# Substitutions in a nanobody designed against a STAS domain protein

The target was a STAS domain-containing protein from Sporomusaceae.

Target sequence: MSIWVKADSQQVYINISGDVFTEHIELLQSSLLEHLYYGYRRIVLNMNDVRNFDHNGLAMLRFVRERFAKYGGVIILEDAKGHVGEF

Starting nanobody, numbered sequentially along the chain: EVQLVESGGGLVQAGDSLRLSCTASGRTSSIIPVAWFRQAPGKEREFVSVIFLRTGITDYADSVRGRFSISADSAKNTVYLQMNSLKPEDTAVYYCAVILVDGGPLVRNAESYVHWGQGTQVTVSS

Folding the sequences together gives this model.
Amino acid sequence: MSIWVKADSQQVYINISGDVFTEHIELLQSSLLEHLYYGYRRIVLNMNDVRNFDHNGLAMLRFVRERFAKYGGVIILEDAKGHVGEF
Amino acid sequence: EVQLVESGGGLVQAGDSLRLSCTASGRTSSIIPVAWFRQAPGKEREFVSVIFLRTGITDYADSVRGRFSISADSAKNTVYLQMNSLKPEDTAVYYCAVILVDGGPLVRNAESYVHWGQGTQVTVSS
């Protein structure tokens, strides 16, 4: 799993690529939550270059989305391959 | 359960340096940021510095920016606070504290922190 991050004053753009296995889920969760805690409220998460996405990642993304929503934030998925489906 | 132990405090002269350590044990994988707070006699705890362990992002209170530096050694589960150019106004008990994955997002607010160390005294004489 590779992560590329670009942030501006309005949002964080995150591109993940490669294989996202079970052992990567906790790292991804922590990375997303750290942006919320630093003060960002808008993340665009691009998953278009992900080959395999572990099914435990769906629950993690929903948890993080709910955490962002609690504080007025949003996570936008770009997921052309449908790894997560309805989000 | 997360447990935090601070060390490295002491009595120094104005202008001296000290390095504080905060070592975490227990379920450390749930830690999102680690922060330092300090409390002088008769005052409330105030934010000093924070580090986000995955992204490496750091932040500082204005009163210490440029003099203090926060860093982490993930292999040792330890966060350091390097304090340079110490002033008598820096005299306080220094605490490390953590927010976990299910905690609040306001990292400068002490109320967001769920586990605290016992504290280490820093005394800066003039």

All structures and binding effects described here were predicted by computation, and none was measured.

## 1. L53F/I99L/P105T

In the starting nanobody, the first parent, L53 in CDR2 made a backbone hydrogen bond to target E34. In CDR3, I99 and P105 lay against target Y37, with P105 also reaching target Y71. Set against the parent, the variant was predicted to bind less well. It had no reliable pose, and the three effects could not be separated.

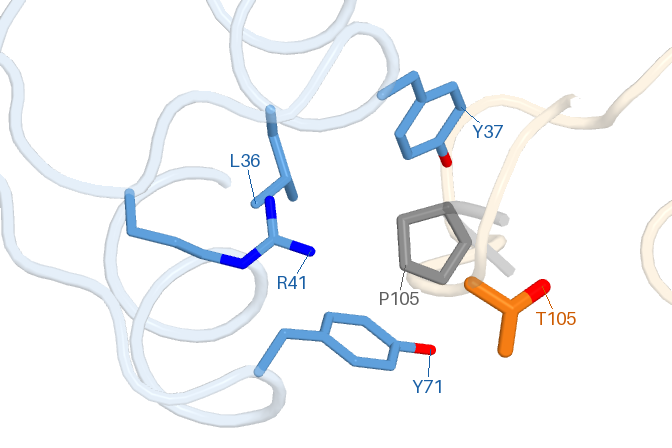
P105T laid onto the parent's pose, with the old side chain gray, the new one orange, and target L36, Y37, R41 and Y71 blue. Dashes in these pictures mark polar contacts in a single prediction; the text counts only contacts that most of the models share.

## 2. G104F

G104 in CDR3 only grazed target Y37, R67 and Y71. The nanobody carrying G104F fell far short of the parent in predicted binding. No convincing complex emerged. The ring may have been too bulky for this position, or costly to leave exposed.

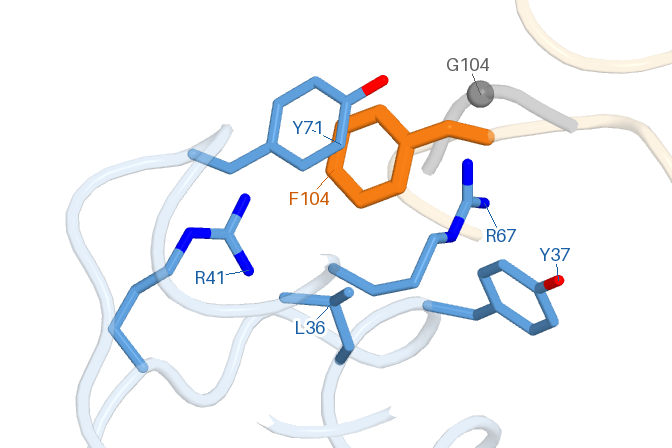
G104F beside target L36, Y37, R41, R67 and Y71.

## 3. I32Y/I99S/V101W

I32 in CDR1 sat against target S30, L33, E34 and Y37, along one helix. Binder I99 touched target Y37, while binder V101 touched target L33 and made a backbone hydrogen bond to Y37. Grafting these substitutions onto the parent loosened its predicted grip and left the pose uncertain. Two new aromatic side chains may have crowded the helix, though neither was tested alone.

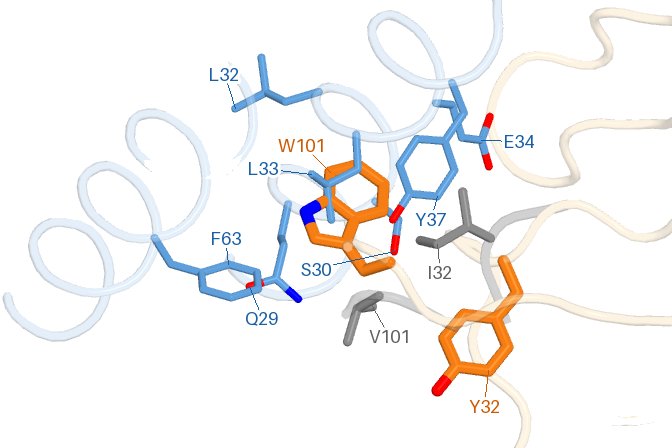
V101W and I32Y overlaid on the parent's pose near target S30, L33, E34, Y37 and F63.

## 4. F52Y/T55S/V101P

In CDR2, F52 rested on target E34, Y37 and Y38, and T55 both touched and hydrogen-bonded to E34. V101 in CDR3 contacted target L33 and Y37. For predicted binding, the combination was beneficial, and it became the parent.

Y52 kept the ring's contacts, and S55 kept the hydrogen bonds with less packing. P101 retained valine's contacts, reached target Q29 and F63, and added a backbone hydrogen bond to target R67. Elsewhere, binder R27 met target E26, binder S29 gained a backbone hydrogen bond to target S30, and binder P33 left target Y37. Proline may have held CDR3 in a suitable shape, but the gain belonged to the whole set.

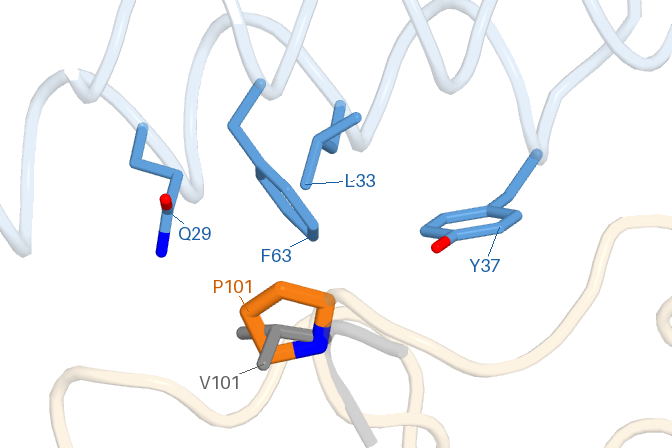
V101P among target Q29, L33, Y37 and F63.

## 5. S29F

S29 in CDR1 touched and hydrogen-bonded to target E26 and made a backbone hydrogen bond to target S30. Compared with the parent, S29F showed far inferior computed binding. It could not be placed reliably. Phenylalanine has no hydroxyl to offer a carboxylate, and it probably needed more room than serine.

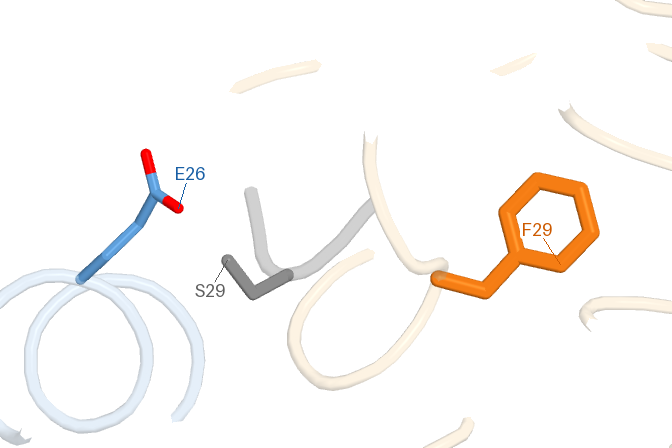
S29F superimposed on the parent's pose beside target E26.

## 6. G104D

Binder G104 still lay at the fringe of target Y37, R67 and Y71. With G104D, the nanobody outperformed the parent in predicted binding, and the substitution was carried forward.

Aspartate made equally marginal contact, while binder P33 regained target Y37 and binder R54 lost its packing on target S30. These contacts did not explain the gain, although longer-range attraction to the positive target R67 was plausible.

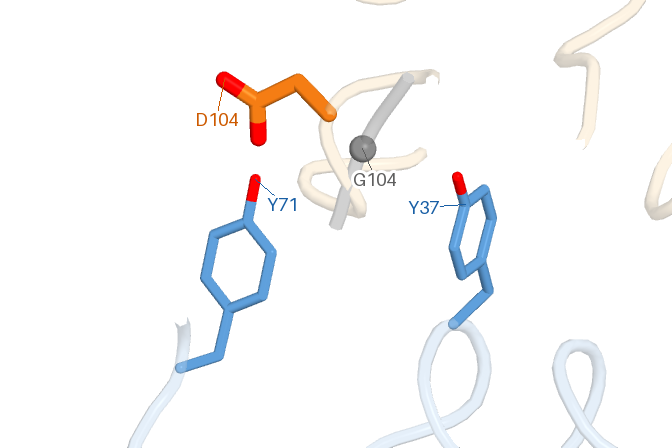
G104D near target Y37 and Y71.

## 7. I31T/D104W

I31 in CDR1 merely brushed target S30, as binder D104 did target Y37, R67 and Y71. Adding this pair greatly weakened the parent's modelled hold, leaving no dependable pose. Together with G104F, this suggested that position 104 disfavored large aromatic rings, though I31T may have contributed.

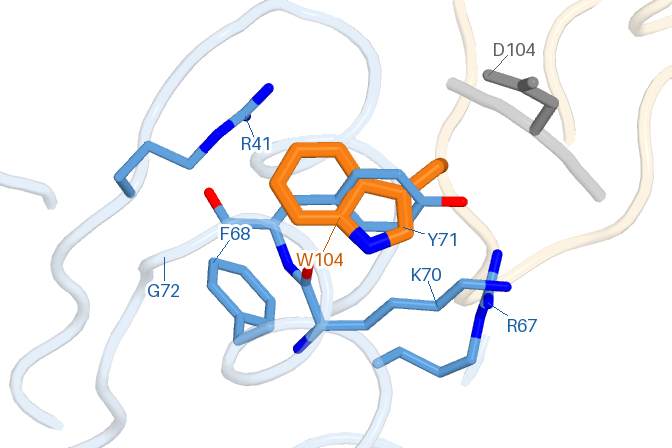
D104W laid onto the parent's pose near target R41, R67, F68 and Y71.

## 8. I32T/P33T/Y52K

Binder I32 lay along the target helix from S30 to Y37, and binder P33 touched target Y37. Binder Y52 covered target E34, Y37 and Y38, and in this parent also hydrogen-bonded to the Y37 backbone. As far as predicted binding went, the set was severely detrimental. No clear pose was found, perhaps because three residues around target Y37 lost nonpolar or aromatic surface at once.

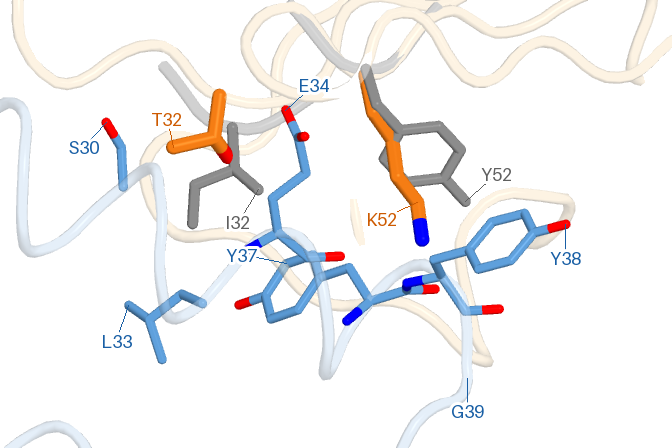
Y52K and I32T overlaid on the parent's pose against target S30, L33, E34, Y37 and Y38.

## 9. I31T/Y52V

Binder I31 scarcely reached target S30, whereas binder Y52 lay against target E34, Y37 and Y38. This variant's predicted binding proved far inferior to the parent's, and its placement was unresolved. Valine was probably too short to replace the ring, although I31T again complicated the reading.

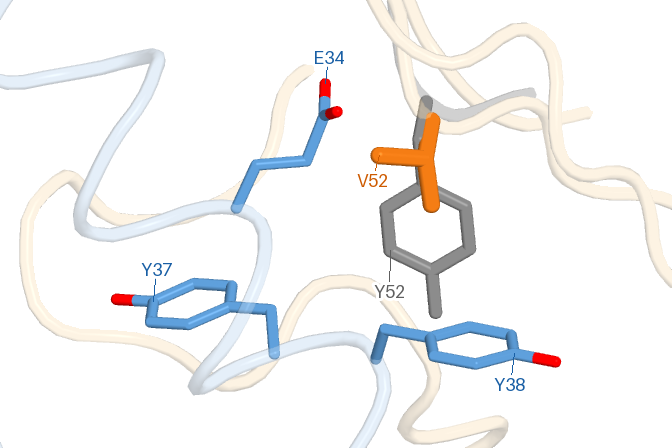
Y52V placed on the parent's pose beside target E34, Y37 and Y38.

## 10. P33L

P33 in CDR1 leaned on target Y37. The nanobody carrying P33L surpassed the parent in computed binding and replaced it.

The new leucine still touched target Y37. Binder R54 recovered its contact with target S30, and binder D102 gained a backbone hydrogen bond to target R67. Leucine may have fitted the tyrosine ring better, or removing proline's backbone constraint may have let the neighboring loops settle.

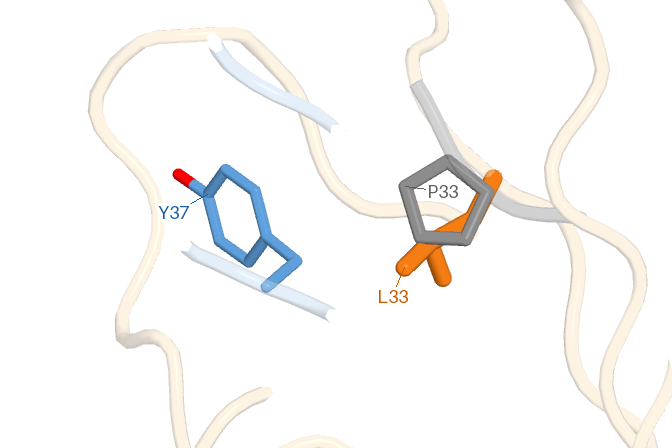
Binder P33L next to target Y37.

## 11. Y52W

Binder Y52 sat against target E34, Y37 and Y38 and hydrogen-bonded to the Y37 backbone. Introducing Y52W sharply loosened the predicted grip, and no trustworthy pose remained. Aromatic character alone was apparently insufficient, since tryptophan's wider double ring failed where phenylalanine and tyrosine had both been accommodated.

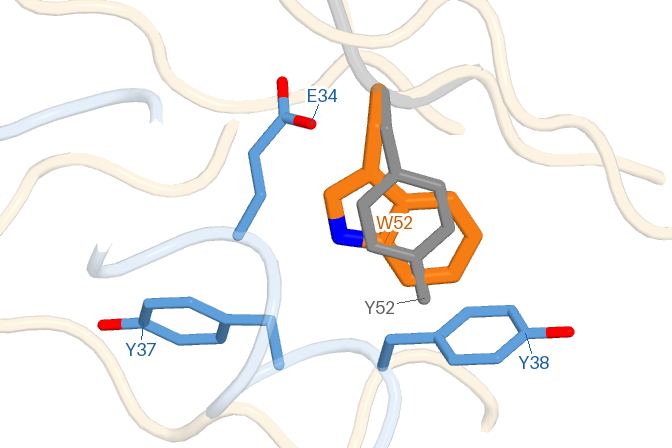
Y52W laid onto the parent's pose among target E34, Y37 and Y38.

## 12. S30H

Binder S30, in CDR1, made only glancing contact with target E26. For predicted binding, S30H was roughly neutral, so the parent was retained.

Histidine lay against target E26 and hydrogen-bonded to it. Such a bond may only repay the cost of displacing water from both partners, so an added contact need not bring a gain.

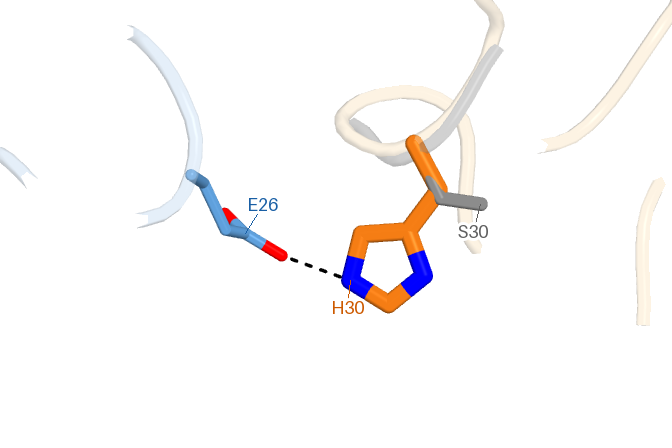
Binder S30H beside target E26.

## 13. S29R/S55Q

Binder S29 and S55 hydrogen-bonded to target E26 and E34, respectively. Set against the parent, the double variant was predicted to bind far more weakly, with no settled pose. Arginine might seem a natural partner for glutamate, but both replacements were much longer than serine, and either may have overshot a closely spaced hydrogen bond.

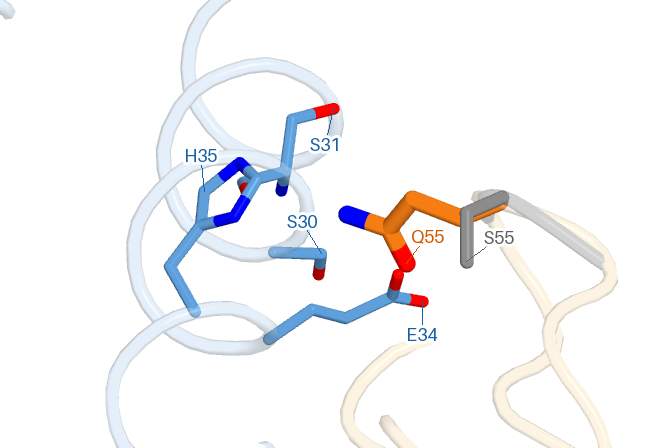
S55Q overlaid on the parent's pose near target S30, S31, E34 and H35.

## 14. Y52K

This substitution, now made alone, replaced the binder ring lying on target E34, Y37 and Y38. The variant underperformed the parent by a wide margin in modelled binding and lacked a reliable pose. Any attraction between lysine and target E34 apparently could not make up for the ring. Y52K alone might therefore have accounted for the loss in variant 8.

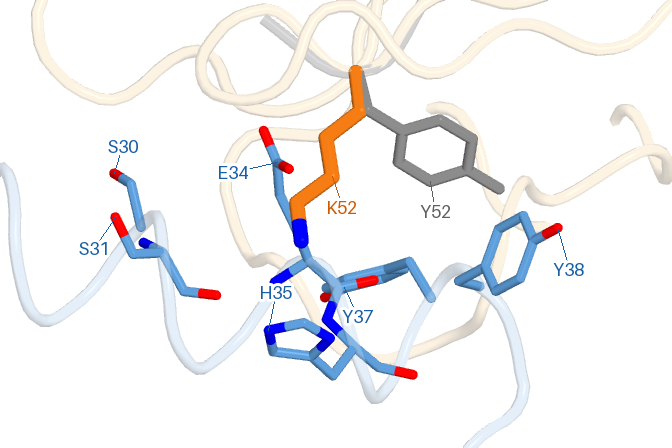
Y52K superimposed on the parent's pose near target E34, H35, Y37 and Y38.

## 15. I99D/G103W/V107M

In CDR3, I99 and V107 touched target Y37, and G103 made backbone hydrogen bonds to target Y37 and R67. Grafting on these substitutions greatly reduced the predicted grip, and no credible complex formed. Tryptophan may have distorted the loop at the glycine, or aspartate may have put a charge in nonpolar surroundings, but no single cause was isolated.

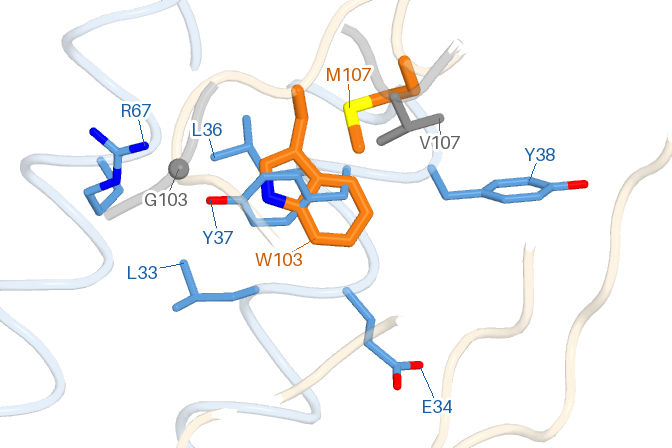
G103W and V107M laid onto the parent's pose around target L33, L36, Y37, Y38 and R67.

## 16. I57R/I99G

I57 in CDR2 rested on target Y38, and I99 in CDR3 on target Y37. The pair was beneficial for predicted binding, and both substitutions entered the parent.

R57 stayed against target Y38, while G99 hardly reached Y37. Binder P105 gained contact with target L36, but binder P101 lost its contact with target L33 and its backbone hydrogen bond to Y37. Arginine's flat guanidinium group can lie favorably on an aromatic ring, and glycine may have let CDR3 shift. Either could have helped.

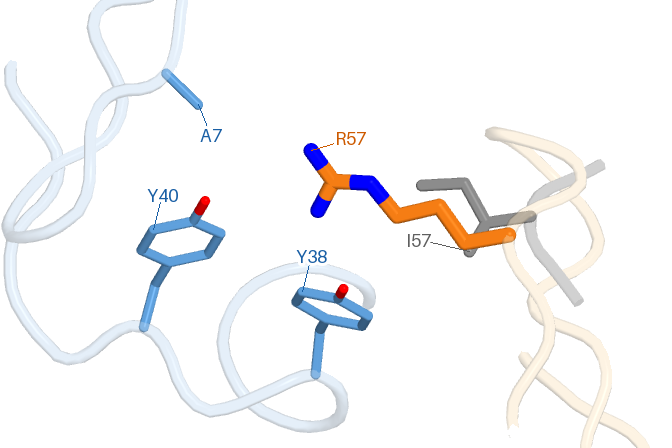
I57R near target A7, Y38 and Y40.

## 17. R54S/S55N/G99D

R54 in CDR2 stretched across target L27, S30, S31 and E34. Binder S55 hydrogen-bonded to target E34, and binder G99 just skimmed target Y37. Compared with the parent, the variant had far inferior predicted binding and no well-defined pose. Shortening R54 probably removed a broad contact, although the other substitutions were also suspect, and aspartate at 99 had now appeared in two large losses.

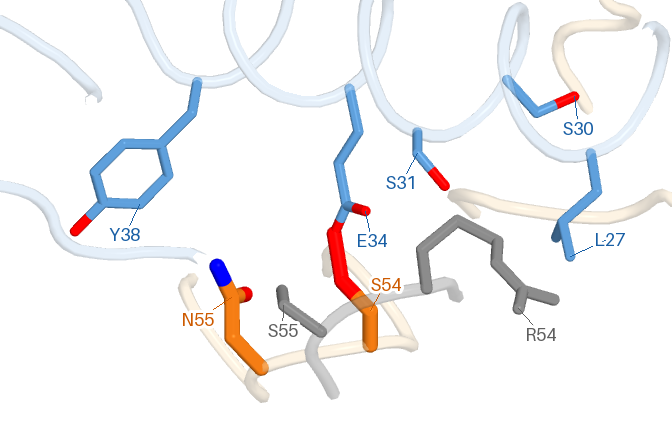
R54S and S55N beside target L27, S30, S31, E34 and Y38.

## 18. Y52F/L100T/V114Q

Binder Y52 still lay on target E34, Y37 and Y38, now without its hydrogen bond. In CDR3, L100 made a backbone hydrogen bond to target Y37, and V114 had no consistent target contact. The nanobody carrying these substitutions trailed the parent in predicted binding.

F52 and T100 preserved their predecessors' contacts, and Q114 gained none, so the contacts did not explain the decline.

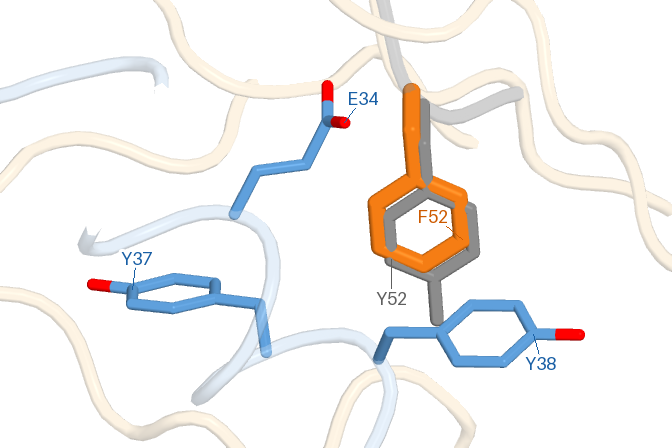
Y52F against target E34, Y37 and Y38.

## 19. R54K

Binder R54 spanned target L27, S30, S31 and E34, with a backbone hydrogen bond to E34. Placing R54K in the parent greatly loosened its predicted grip.

Lysine kept the backbone bond and the contacts with target L27 and E34, but lost target S30 and S31. Because the charge was unchanged, arginine's reach and broad guanidinium group were probably what mattered.

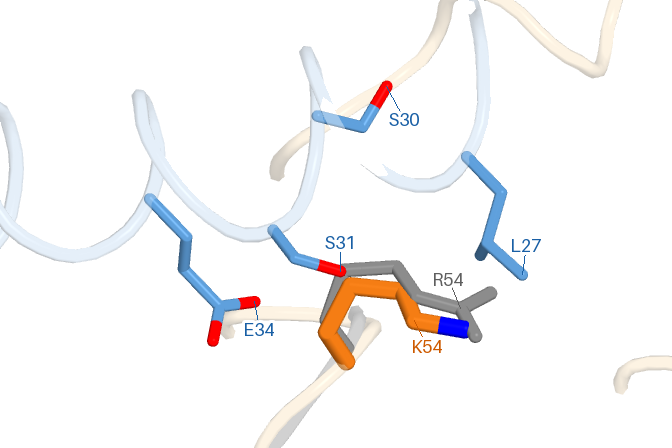
R54K alongside target L27, S30, S31 and E34.

## The best design and what the predictions favored

Variant 16 was the best overall and was predicted to bind far better than the starting nanobody, with a confidently modelled interface. It carried P33L/F52Y/T55S/I57R/I99G/V101P/G104D.

Final sequence: EVQLVESGGGLVQAGDSLRLSCTASGRTSSIILVAWFRQAPGKEREFVSVIYLRSGRTDYADSVRGRFSISADSAKNTVYLQMNSLKPEDTAVYYCAVGLPDGDPLVRNAESYVHWGQGTQVTVSS

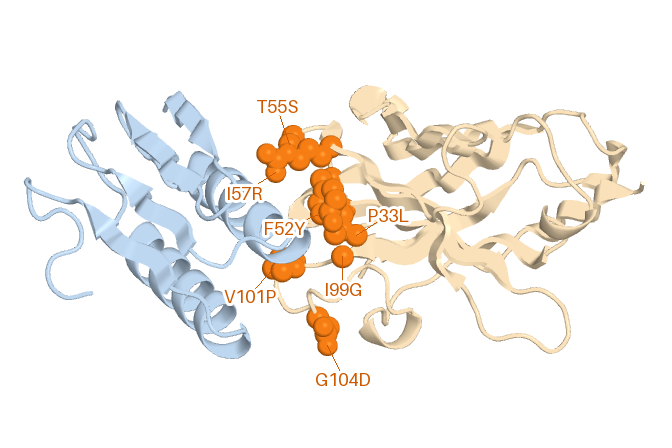
The whole final complex, with the target pale blue, the binder pale orange, and side chains that differ from the start as orange spheres.

The predictions favored a binder that surrounded target Y37 with all three CDRs. Binder I32, L33, Y52, P105 and V107 supplied nonpolar or aromatic surface there, while L100 and G103 made backbone hydrogen bonds. Position 52 appeared to need a single six-membered ring, and leucine beat proline at binder position 33.

Along the same target helix, the favored design offered small hydroxyl side chains, S29 and S55, to target E26 and E34, and laid R54 across the surface between them. Aspartate was preferred at binder position 104 despite little direct contact. Binder R57 met target Y38 and binder P101 met target F63 and R67, but these, like Y52, S55 and G99, brought gains only as parts of combinations.

The predictions argued most directly against phenylalanine at binder positions 29 and 104, lysine or tryptophan at 52, and lysine at 54. Less certainly, since they were tried only in combinations, they disfavored longer side chains at 55, aspartate at 99, and tryptophan at 101, 103 or 104. Across this interface, a complementary charge did not appear to make up for a side chain of unsuitable size or shape.